Scientist: A lysine on a target loop stands out, with acidic binder side chains gathered around it. The target is a cytoplasmic protein from a Bacteroidota bacterium, possibly a single domain of it, and the design is an 82-residue minibinder.

The target sequence is: MMMAVPECFKRKCIHYLGVIQPDGTEQTETVACKAFPAGIPSEIAYGMNKHKKRLLNQENDIVYERI

The starting binder is: SLDFLKELPNKSPEEVVDGIKRFLELAGQLDKEIIETMEKQAKSPKGAKKIKELGKDIAKAKSALAIFGDIHRYYVILKRLQ

This is the structural model for those sequences.
């Protein structure tokens, strides 16, 4: 099985929520967390940003926190 | 294949944890903390109930990515029970 696994799962962020379906269908599946309820930026979910600091355009103060 | 996940609602709590372990192994994401927590919680009434709920959610999941979300959500719940 080969798939991209969100770093938010791997690092056990308590705020990670899993998948969302913005239009109610599987076709718009994306990953979300409390900091980004409409979709986690790819640099955090799949890249090197460990989200220890708030992003400049982030609307809340929620950052990485281990379970 | 992942067809074994469709049978989790019919399994004991311990068997559900075994299925989750197998899924994580196949995905290259086997995690000692998650599995040890789930194995321990499968032996308690509250943990067993949550693990059975997770098994039902996994069987309904429409993607492997959704399954990781379900595992994560229940791991948070099970850690709080400890």
């Amino acid at each position: 099985m080969m798939m991209a696994v969100p770093e938010c799962f791997k690092r056990k962020c308590i705020h990670y929520l899993g998948v969302i379906q913005p239009d109610g269908t599987e076709q718009t599946e994306t990953v979300a967390c409390k900091a980004f309820p409409a979709g986690i930026p790819s640099e955090i979910a799949y890249g090197m940003n460990k989200h220890k600091k708030r992003l400049l355009n982030q609307e809340n103060d929620i950052v990485y926190e281990r379970i | 294949s992942l067809d074994f996940l469709k049978e989790l609602p019919n399994k004991s709590p311990e068997e559900v944890v075994d299925g989750i372990k197998r899924f994580l192994e196949l995905a290259g994401q086997l995690d000692k903390e998650i599995i040890e927590t789930m194995e321990k919680q499968a032996k308690s009434p509250k943990g067993a109930k949550k693990i059975k709920e997770l098994g039902k959610d996994i069987a309904k999941a429409k993607s492997a990515l959704a399954i990781f979300g379900d595992i994560h959500r229940y791991y948070v719940i099970l850690k709080r029970l400890q």

How do they meet?

Colleague: Every structure and binding outcome here comes from prediction, and none from measurement. That lysine, target Lys12, forms salt bridges with binder Asp31 and Glu33. The binder's fifth helix lies across nonpolar target residues including Met3, Phe9, Val19 and Ile67. Each variant is compared with the parent sequence, the best binder up to that point.

Scientist: What does His72Val do in that fifth helix?

Colleague: It is predicted to weaken binding greatly. The histidine rests against target Phe9, Lys12, Tyr16 and Ile67 and hydrogen-bonds to the backbone of Cys13 and Tyr16. With valine, no reliable bound arrangement emerges. Its short, nonpolar side chain cannot make those hydrogen bonds, which probably contributes.

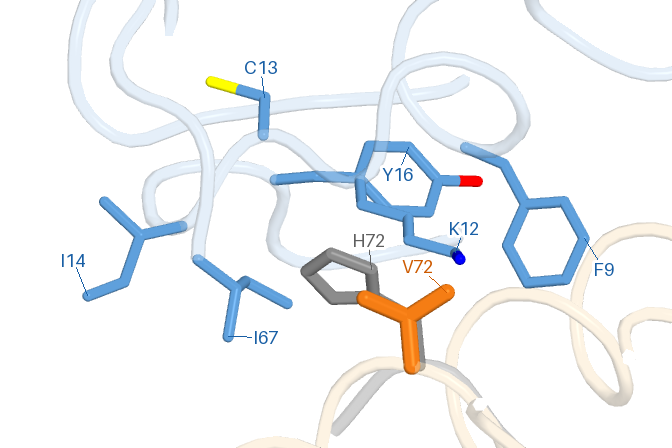
Binder His72Val, with the old side chain gray, the new one orange, and target Phe9, Lys12, Cys13 and Tyr16 among the blue residues. These views use one predicted model apiece and draw its polar contacts as dashes; the description keeps to bonds found in a majority of the models.

Scientist: And Tyr75Asp, a turn further along?

Colleague: Computed binding goes down sharply. Tyrosine lies against target Lys12 and Ile67, whereas the aspartate variant cannot be placed with confidence. An acid near lysine may look attractive, but this spot seems to need a ring covering the hydrocarbon parts of those side chains.

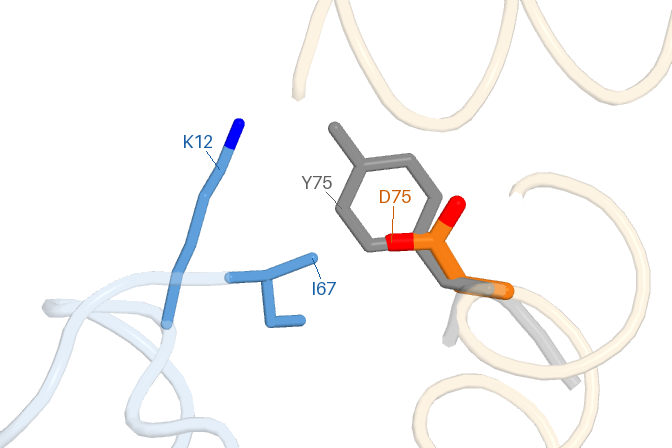
Binder Tyr75Asp beside target Lys12 and Ile67.

Scientist: What about Val76Ile, next door?

Colleague: That is predicted to strengthen binding. Valine touches target Ile67, and isoleucine, one carbon larger, also reaches Ile14. The added nonpolar contact plausibly outweighs what binder His72 gives up: its contact with target Ile67 and its hydrogen bond to the Tyr16 backbone. Val76Ile enters the parent sequence.

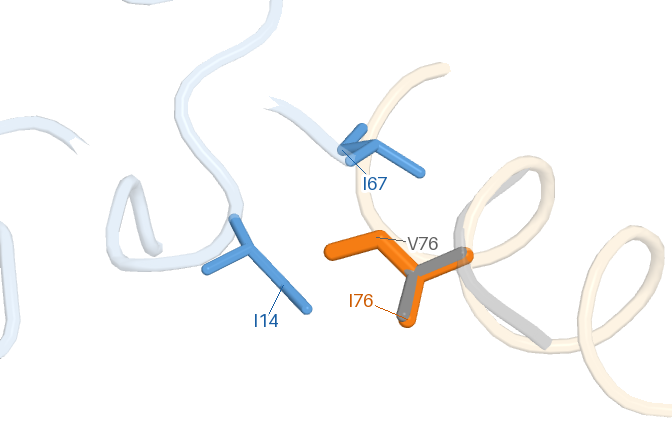
Binder Val76Ile with target Ile14 and Ile67.

Scientist: How does Phe68Tyr fare, earlier in the same helix?

Colleague: Computed binding goes down. Phenylalanine meets target Met3, Val5 and Phe9. Tyrosine loses Met3, and binder Leu2 and Phe23 also come away from target Met1. The added hydroxyl may be hard to accommodate in such greasy surroundings.

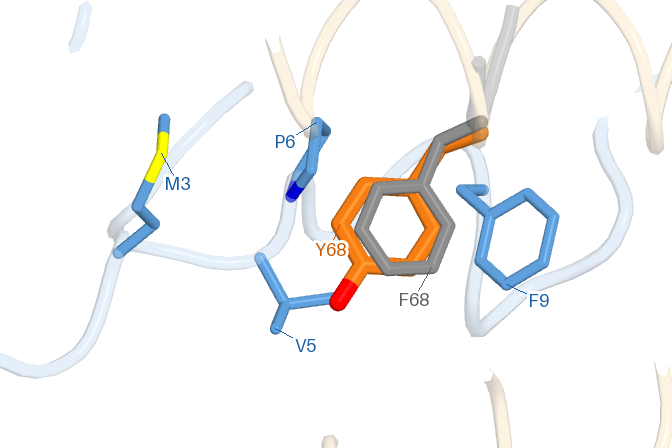
Binder Phe68Tyr among target Met3, Val5, Pro6 and Phe9.

Scientist: What happens with Leu65Met, near that helix's beginning?

Colleague: It is predicted to be very harmful. Leucine nestles among target Met3, Pro6, Val19, Glu29 and Val31, and methionine retains only Pro6, Val19 and Val31. Both are hydrophobic, so leucine's branched shape may fit better than a flexible chain, though the contacts hardly explain so large a drop.

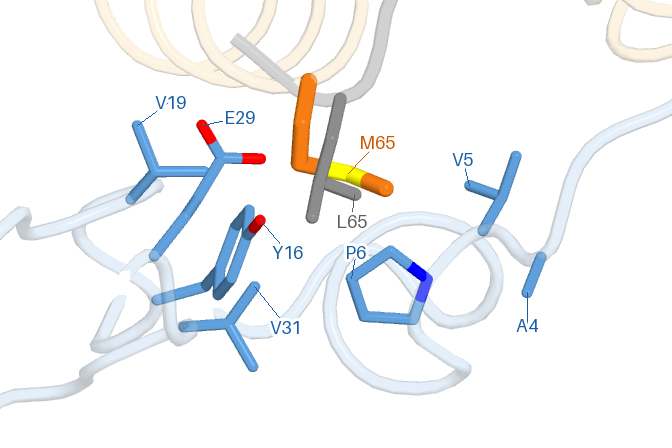
Binder Leu65Met near target Pro6, Val19, Glu29 and Val31.

Scientist: And Ile71Tyr, in the middle of the helix?

Colleague: This substitution is predicted to weaken binding severely. Isoleucine only grazes target Phe9, and with tyrosine the complex has no dependable model. Perhaps there is too little room for a large ring, since light contact need not mean empty space.

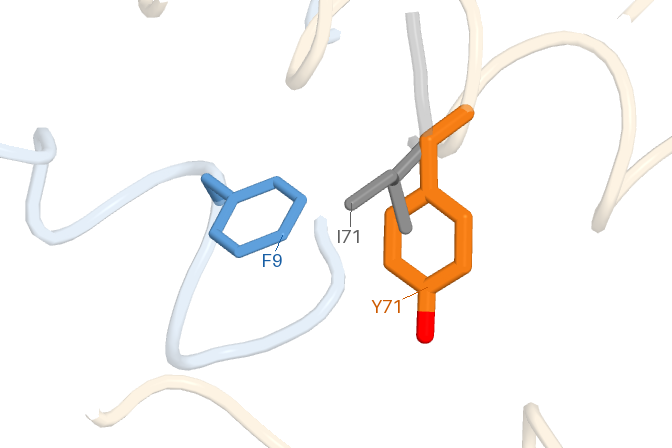
Binder Ile71Tyr next to target Phe9.

Scientist: Back at position 75, what does Tyr75Trp do?

Colleague: Computed binding goes down a long way. Tryptophan touches target Lys12 and Ile67 as tyrosine does, but binder Ile34 loses its contact with that lysine. The bulkier ring may disturb nearby packing. Together with the aspartate result, this suggests a preference for tyrosine's size and shape.

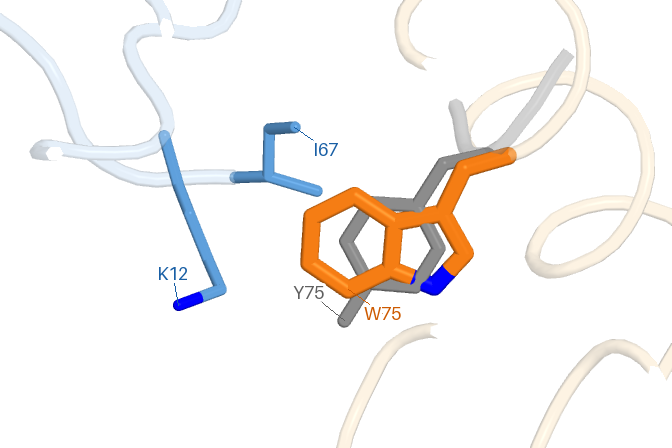
Binder Tyr75Trp alongside target Lys12 and Ile67.

Scientist: What about Lys79Ser, toward the helix's far end?

Colleague: It is predicted to be harmful. Lysine leans on target Ile67, probably through its long hydrocarbon stem, while serine scarcely reaches it. Binder Leu65 also loses contact with target Glu29, so the cost may not be entirely local.

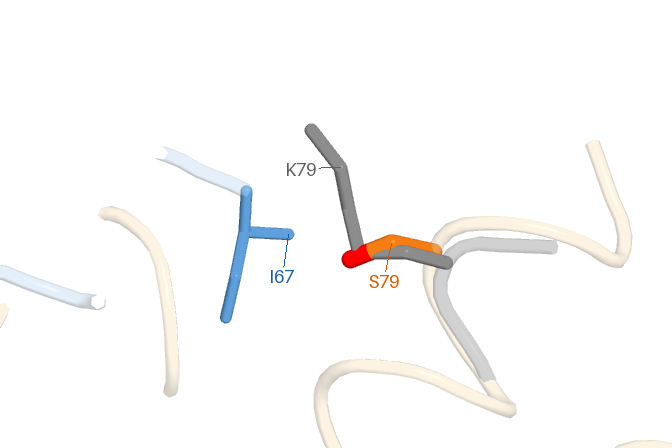
Binder Lys79Ser with target Ile67.

Scientist: How does Glu33Arg turn out, in the binder's third helix?

Colleague: Predicted binding weakens drastically. Glutamate sits against target Lys12 and forms salt bridges with both Lys12 and Arg66. The arginine variant has no trustworthy placement, plausibly because reversing the charge turns attraction to this positive patch into repulsion.

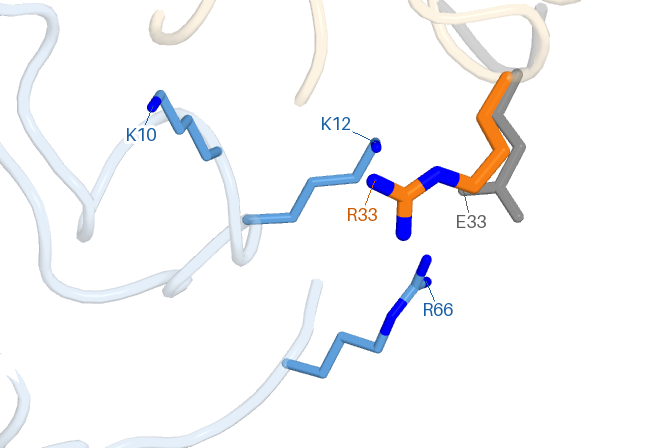
Binder Glu33Arg, overlaid on the parent's pose, with target Lys10, Lys12 and Arg66.

Scientist: And Leu24Trp, in the second helix?

Colleague: Computed binding goes down. Leucine just brushes target Phe9, while tryptophan settles against it, and binder His72 regains its contact with target Ile67 and its hydrogen bond to the Tyr16 backbone. However, binder Leu2 and Phe23 lose target Met1, and binder Gln29 loses target Val5. The extra bulk seems to improve one area at another's expense.

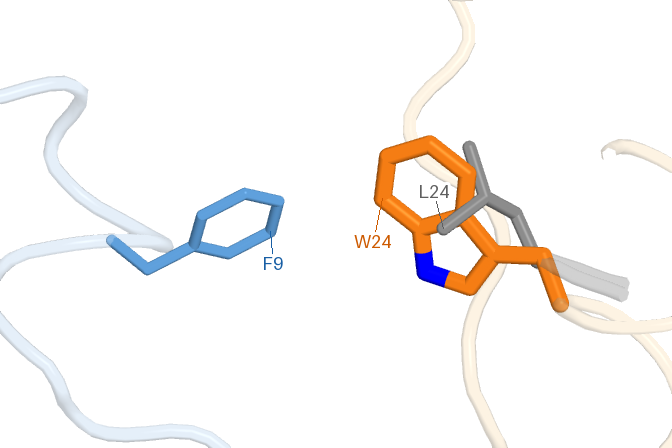
Binder Leu24Trp beside target Phe9.

Scientist: What does Ser63Glu do, in the loop before the fifth helix?

Colleague: It is predicted to be highly harmful. Serine hydrogen-bonds to target Glu29, and with glutamate the binder's position becomes uncertain. The likely trouble is that a small hydrogen-bond donor gives way to a longer, negative side chain facing another acid.

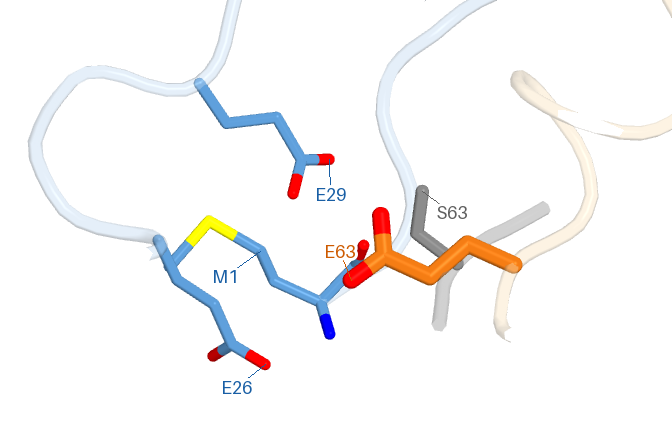
Binder Ser63Glu near target Met1, Glu26 and Glu29.

Scientist: What about His72Val with Ile76 now in the parent sequence?

Colleague: Again, computed binding goes down steeply. Here histidine touches target Phe9, Lys12 and Tyr16 and hydrogen-bonds to the Cys13 backbone, and valine once more yields no convincing complex. The polar ring appears important even without its hydrogen bond to Tyr16.

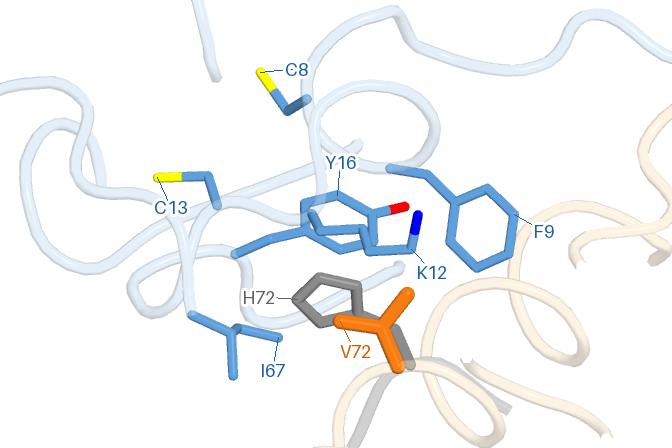
Binder His72Val amid target Phe9, Lys12, Cys13 and Tyr16.

Scientist: And Asp70Val, also in the fifth helix?

Colleague: That is predicted to strengthen binding greatly. Neither side chain has a persistent contact with the target. Elsewhere, binder Ala66 gains contact with target Val19, while binder Lys79 comes near the similarly charged target Arg66. These changes do not readily explain the gain. Removing the charge might help the binder's own packing, but that is conjecture. Asp70Val joins Val76Ile in the parent sequence.

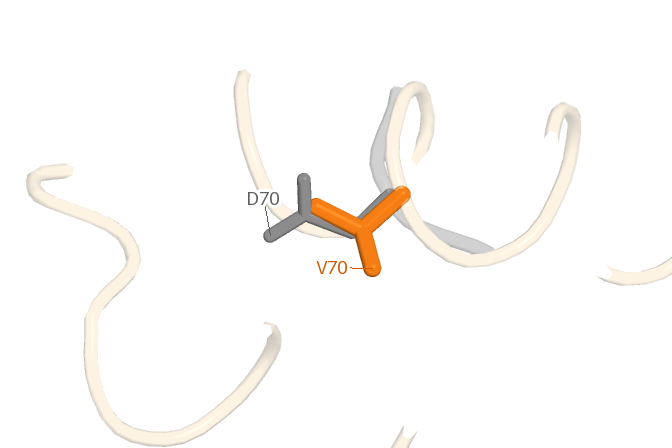
Binder Asp70Val, with no target residue near enough to be drawn.

Scientist: How does Leu65Asp compare with that parent?

Colleague: It is predicted to weaken binding substantially. Leucine's packing against target Met3, Pro6, Val19, Glu29 and Val31 disappears, leaving aspartate near the negative Glu29. Binder Ala66 also loses target Val19. Lost hydrophobic contact and charge repulsion probably act together.

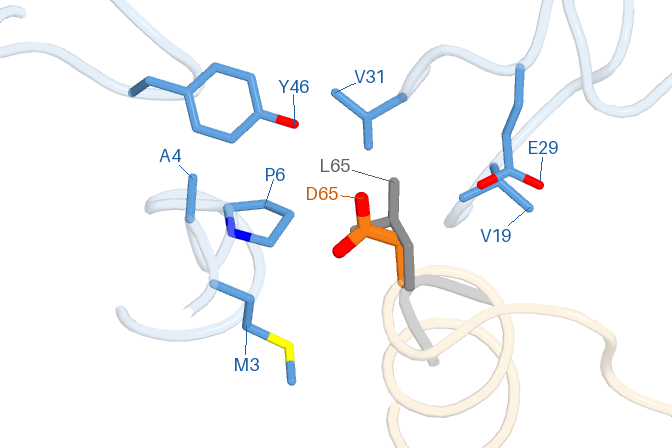
Binder Leu65Asp among target Met3, Pro6, Val19, Glu29 and Val31.

Scientist: What about Ala64Trp, at the very start of the fifth helix?

Colleague: Computed binding is essentially unchanged. Alanine touches target Met3, and tryptophan adds Val5. Binder Lys62 and Ser63 pick up target Gln21 and Glu26, respectively, but binder Leu65 loses target Met3 and Glu29. The gains and losses may cancel, and the parent sequence stays as it is.

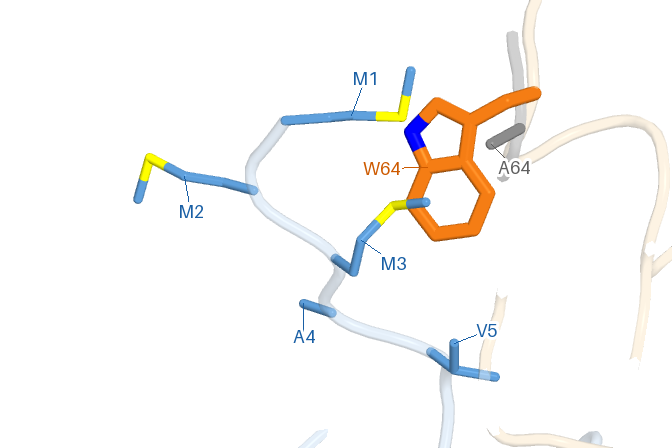
Binder Ala64Trp along the target stretch from Met1 to Val5.

Scientist: And Ala27Leu, in the second helix?

Colleague: It is predicted to be harmless, with no clear benefit. Alanine has no lasting target contact. Leucine reaches target Met3, while binder Ala66 loses target Val19. This looks like another even trade, and it is not carried forward.

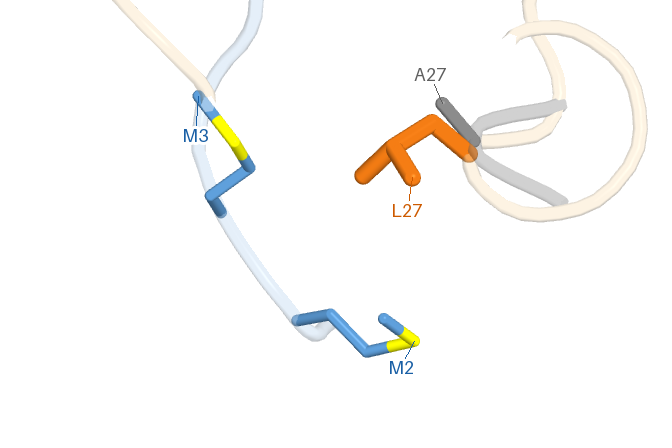
Binder Ala27Leu with target Met2 and Met3.

Scientist: What does Leu65Tyr do?

Colleague: Computed binding goes down. Tyrosine keeps target Met3, touches Ala4 and hydrogen-bonds to its backbone, but gives up Pro6, Val19, Glu29 and Val31. Binder Ala66 loses target Val19 too. The new bond may partly compensate, yet tyrosine, like methionine and aspartate, seems unable to reproduce leucine's fit.

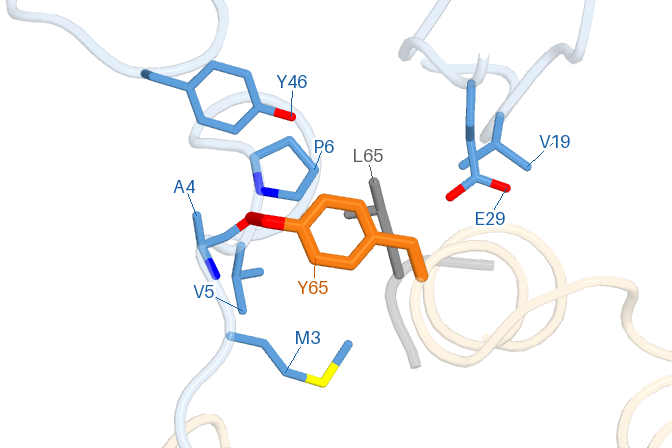
Binder Leu65Tyr near target Met3, Ala4, Pro6 and Val19.

Scientist: How about Ala64Pro?

Colleague: It is predicted to be helpful. Proline keeps alanine's contact with target Met3. Binder Lys62, Ser63 and His72 gain contacts with target Gln21, Glu26 and Ile67, respectively, while binder Leu65 loses target Pro6. Proline often suits the start of a helix and may steady this junction. Tryptophan brings the same loop contacts without a benefit, so rigidity is a plausible difference. The parent sequence takes on Ala64Pro.

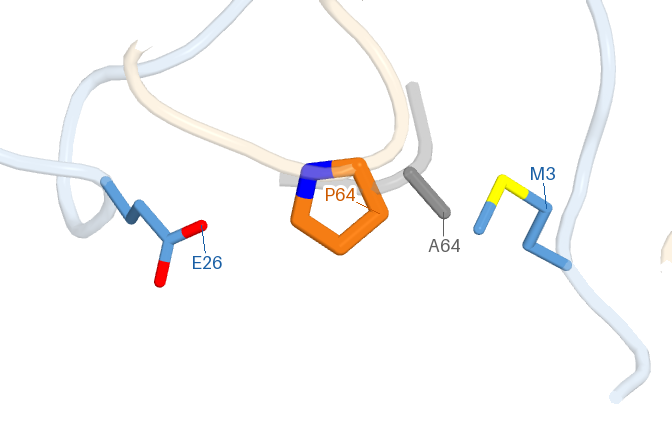
Binder Ala64Pro with target Met3 and Glu26.

Scientist: And Ile76Phe, further down that helix?

Colleague: This variant is predicted to weaken binding greatly. Isoleucine spans target Ile14 and Ile67, whereas phenylalanine touches Lys12 and Ile14. Binder His72 and Tyr75 lose target Ile67 as well. Binder Lys79 is no longer close to target Arg66, but any relief from repulsion appears insufficient. The ring probably overfills a space that suits isoleucine better than the smaller valine.

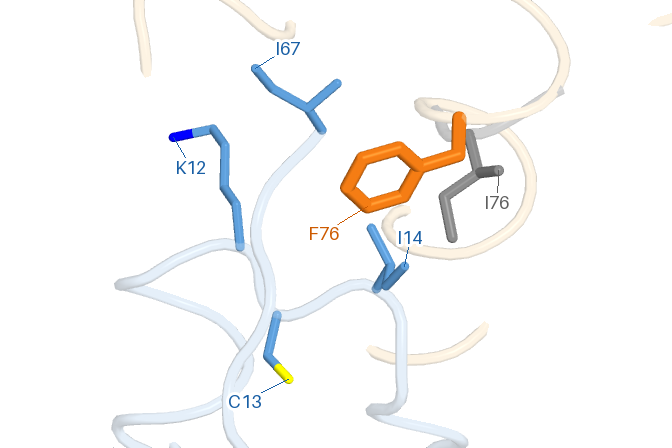
Binder Ile76Phe beside target Lys12, Cys13, Ile14 and Ile67.

Scientist: Which design comes out best overall?

Colleague: The one carrying Ala64Pro, Asp70Val and Val76Ile. Its predicted binding is far stronger than the starting binder's, and its interface is modelled with confidence.

Its sequence is: SLDFLKELPNKSPEEVVDGIKRFLELAGQLDKEIIETMEKQAKSPKGAKKIKELGKDIAKAKSPLAIFGVIHRYYIILKRLQ

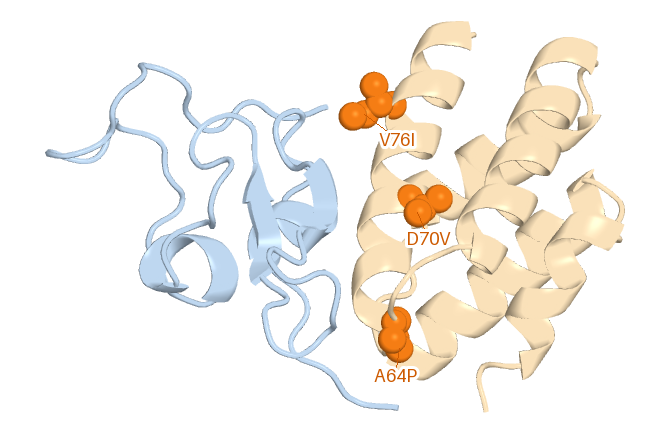
The whole final complex, with the target pale blue, the binder pale orange, and the Ala64Pro, Asp70Val and Val76Ile side chains as orange spheres.

Scientist: So what does this target want from a binder?

Colleague: The predictions favor a helix with closely fitted side chains. Binder Leu65 supplies a branched hydrophobic group for target Val19 and Val31, and binder Phe68 a nonpolar ring for target Met3, Val5 and Phe9. Binder His72 combines packing around target Phe9 with a hydrogen bond to the Cys13 backbone. Binder Tyr75 covers target Lys12 and Ile67, while binder Ile76 bridges target Ile14 and Ile67.

Around that core, they favor an acid at binder position 33 for target Lys12 and Arg66, a small hydrogen-bond donor at 63 for target Glu29, and lysine over serine at 79. Proline at 64 and valine at 70 appear to help indirectly.

They disfavor acids at binder positions 63, 65 and 75, a positive charge at 33, valine at 72, and bulkier rings at 24, 65, 71, 75 and 76. Even the mild-looking Leu65Met and Phe68Tyr lower computed binding, and a new contact is worth weighing against whatever it displaces.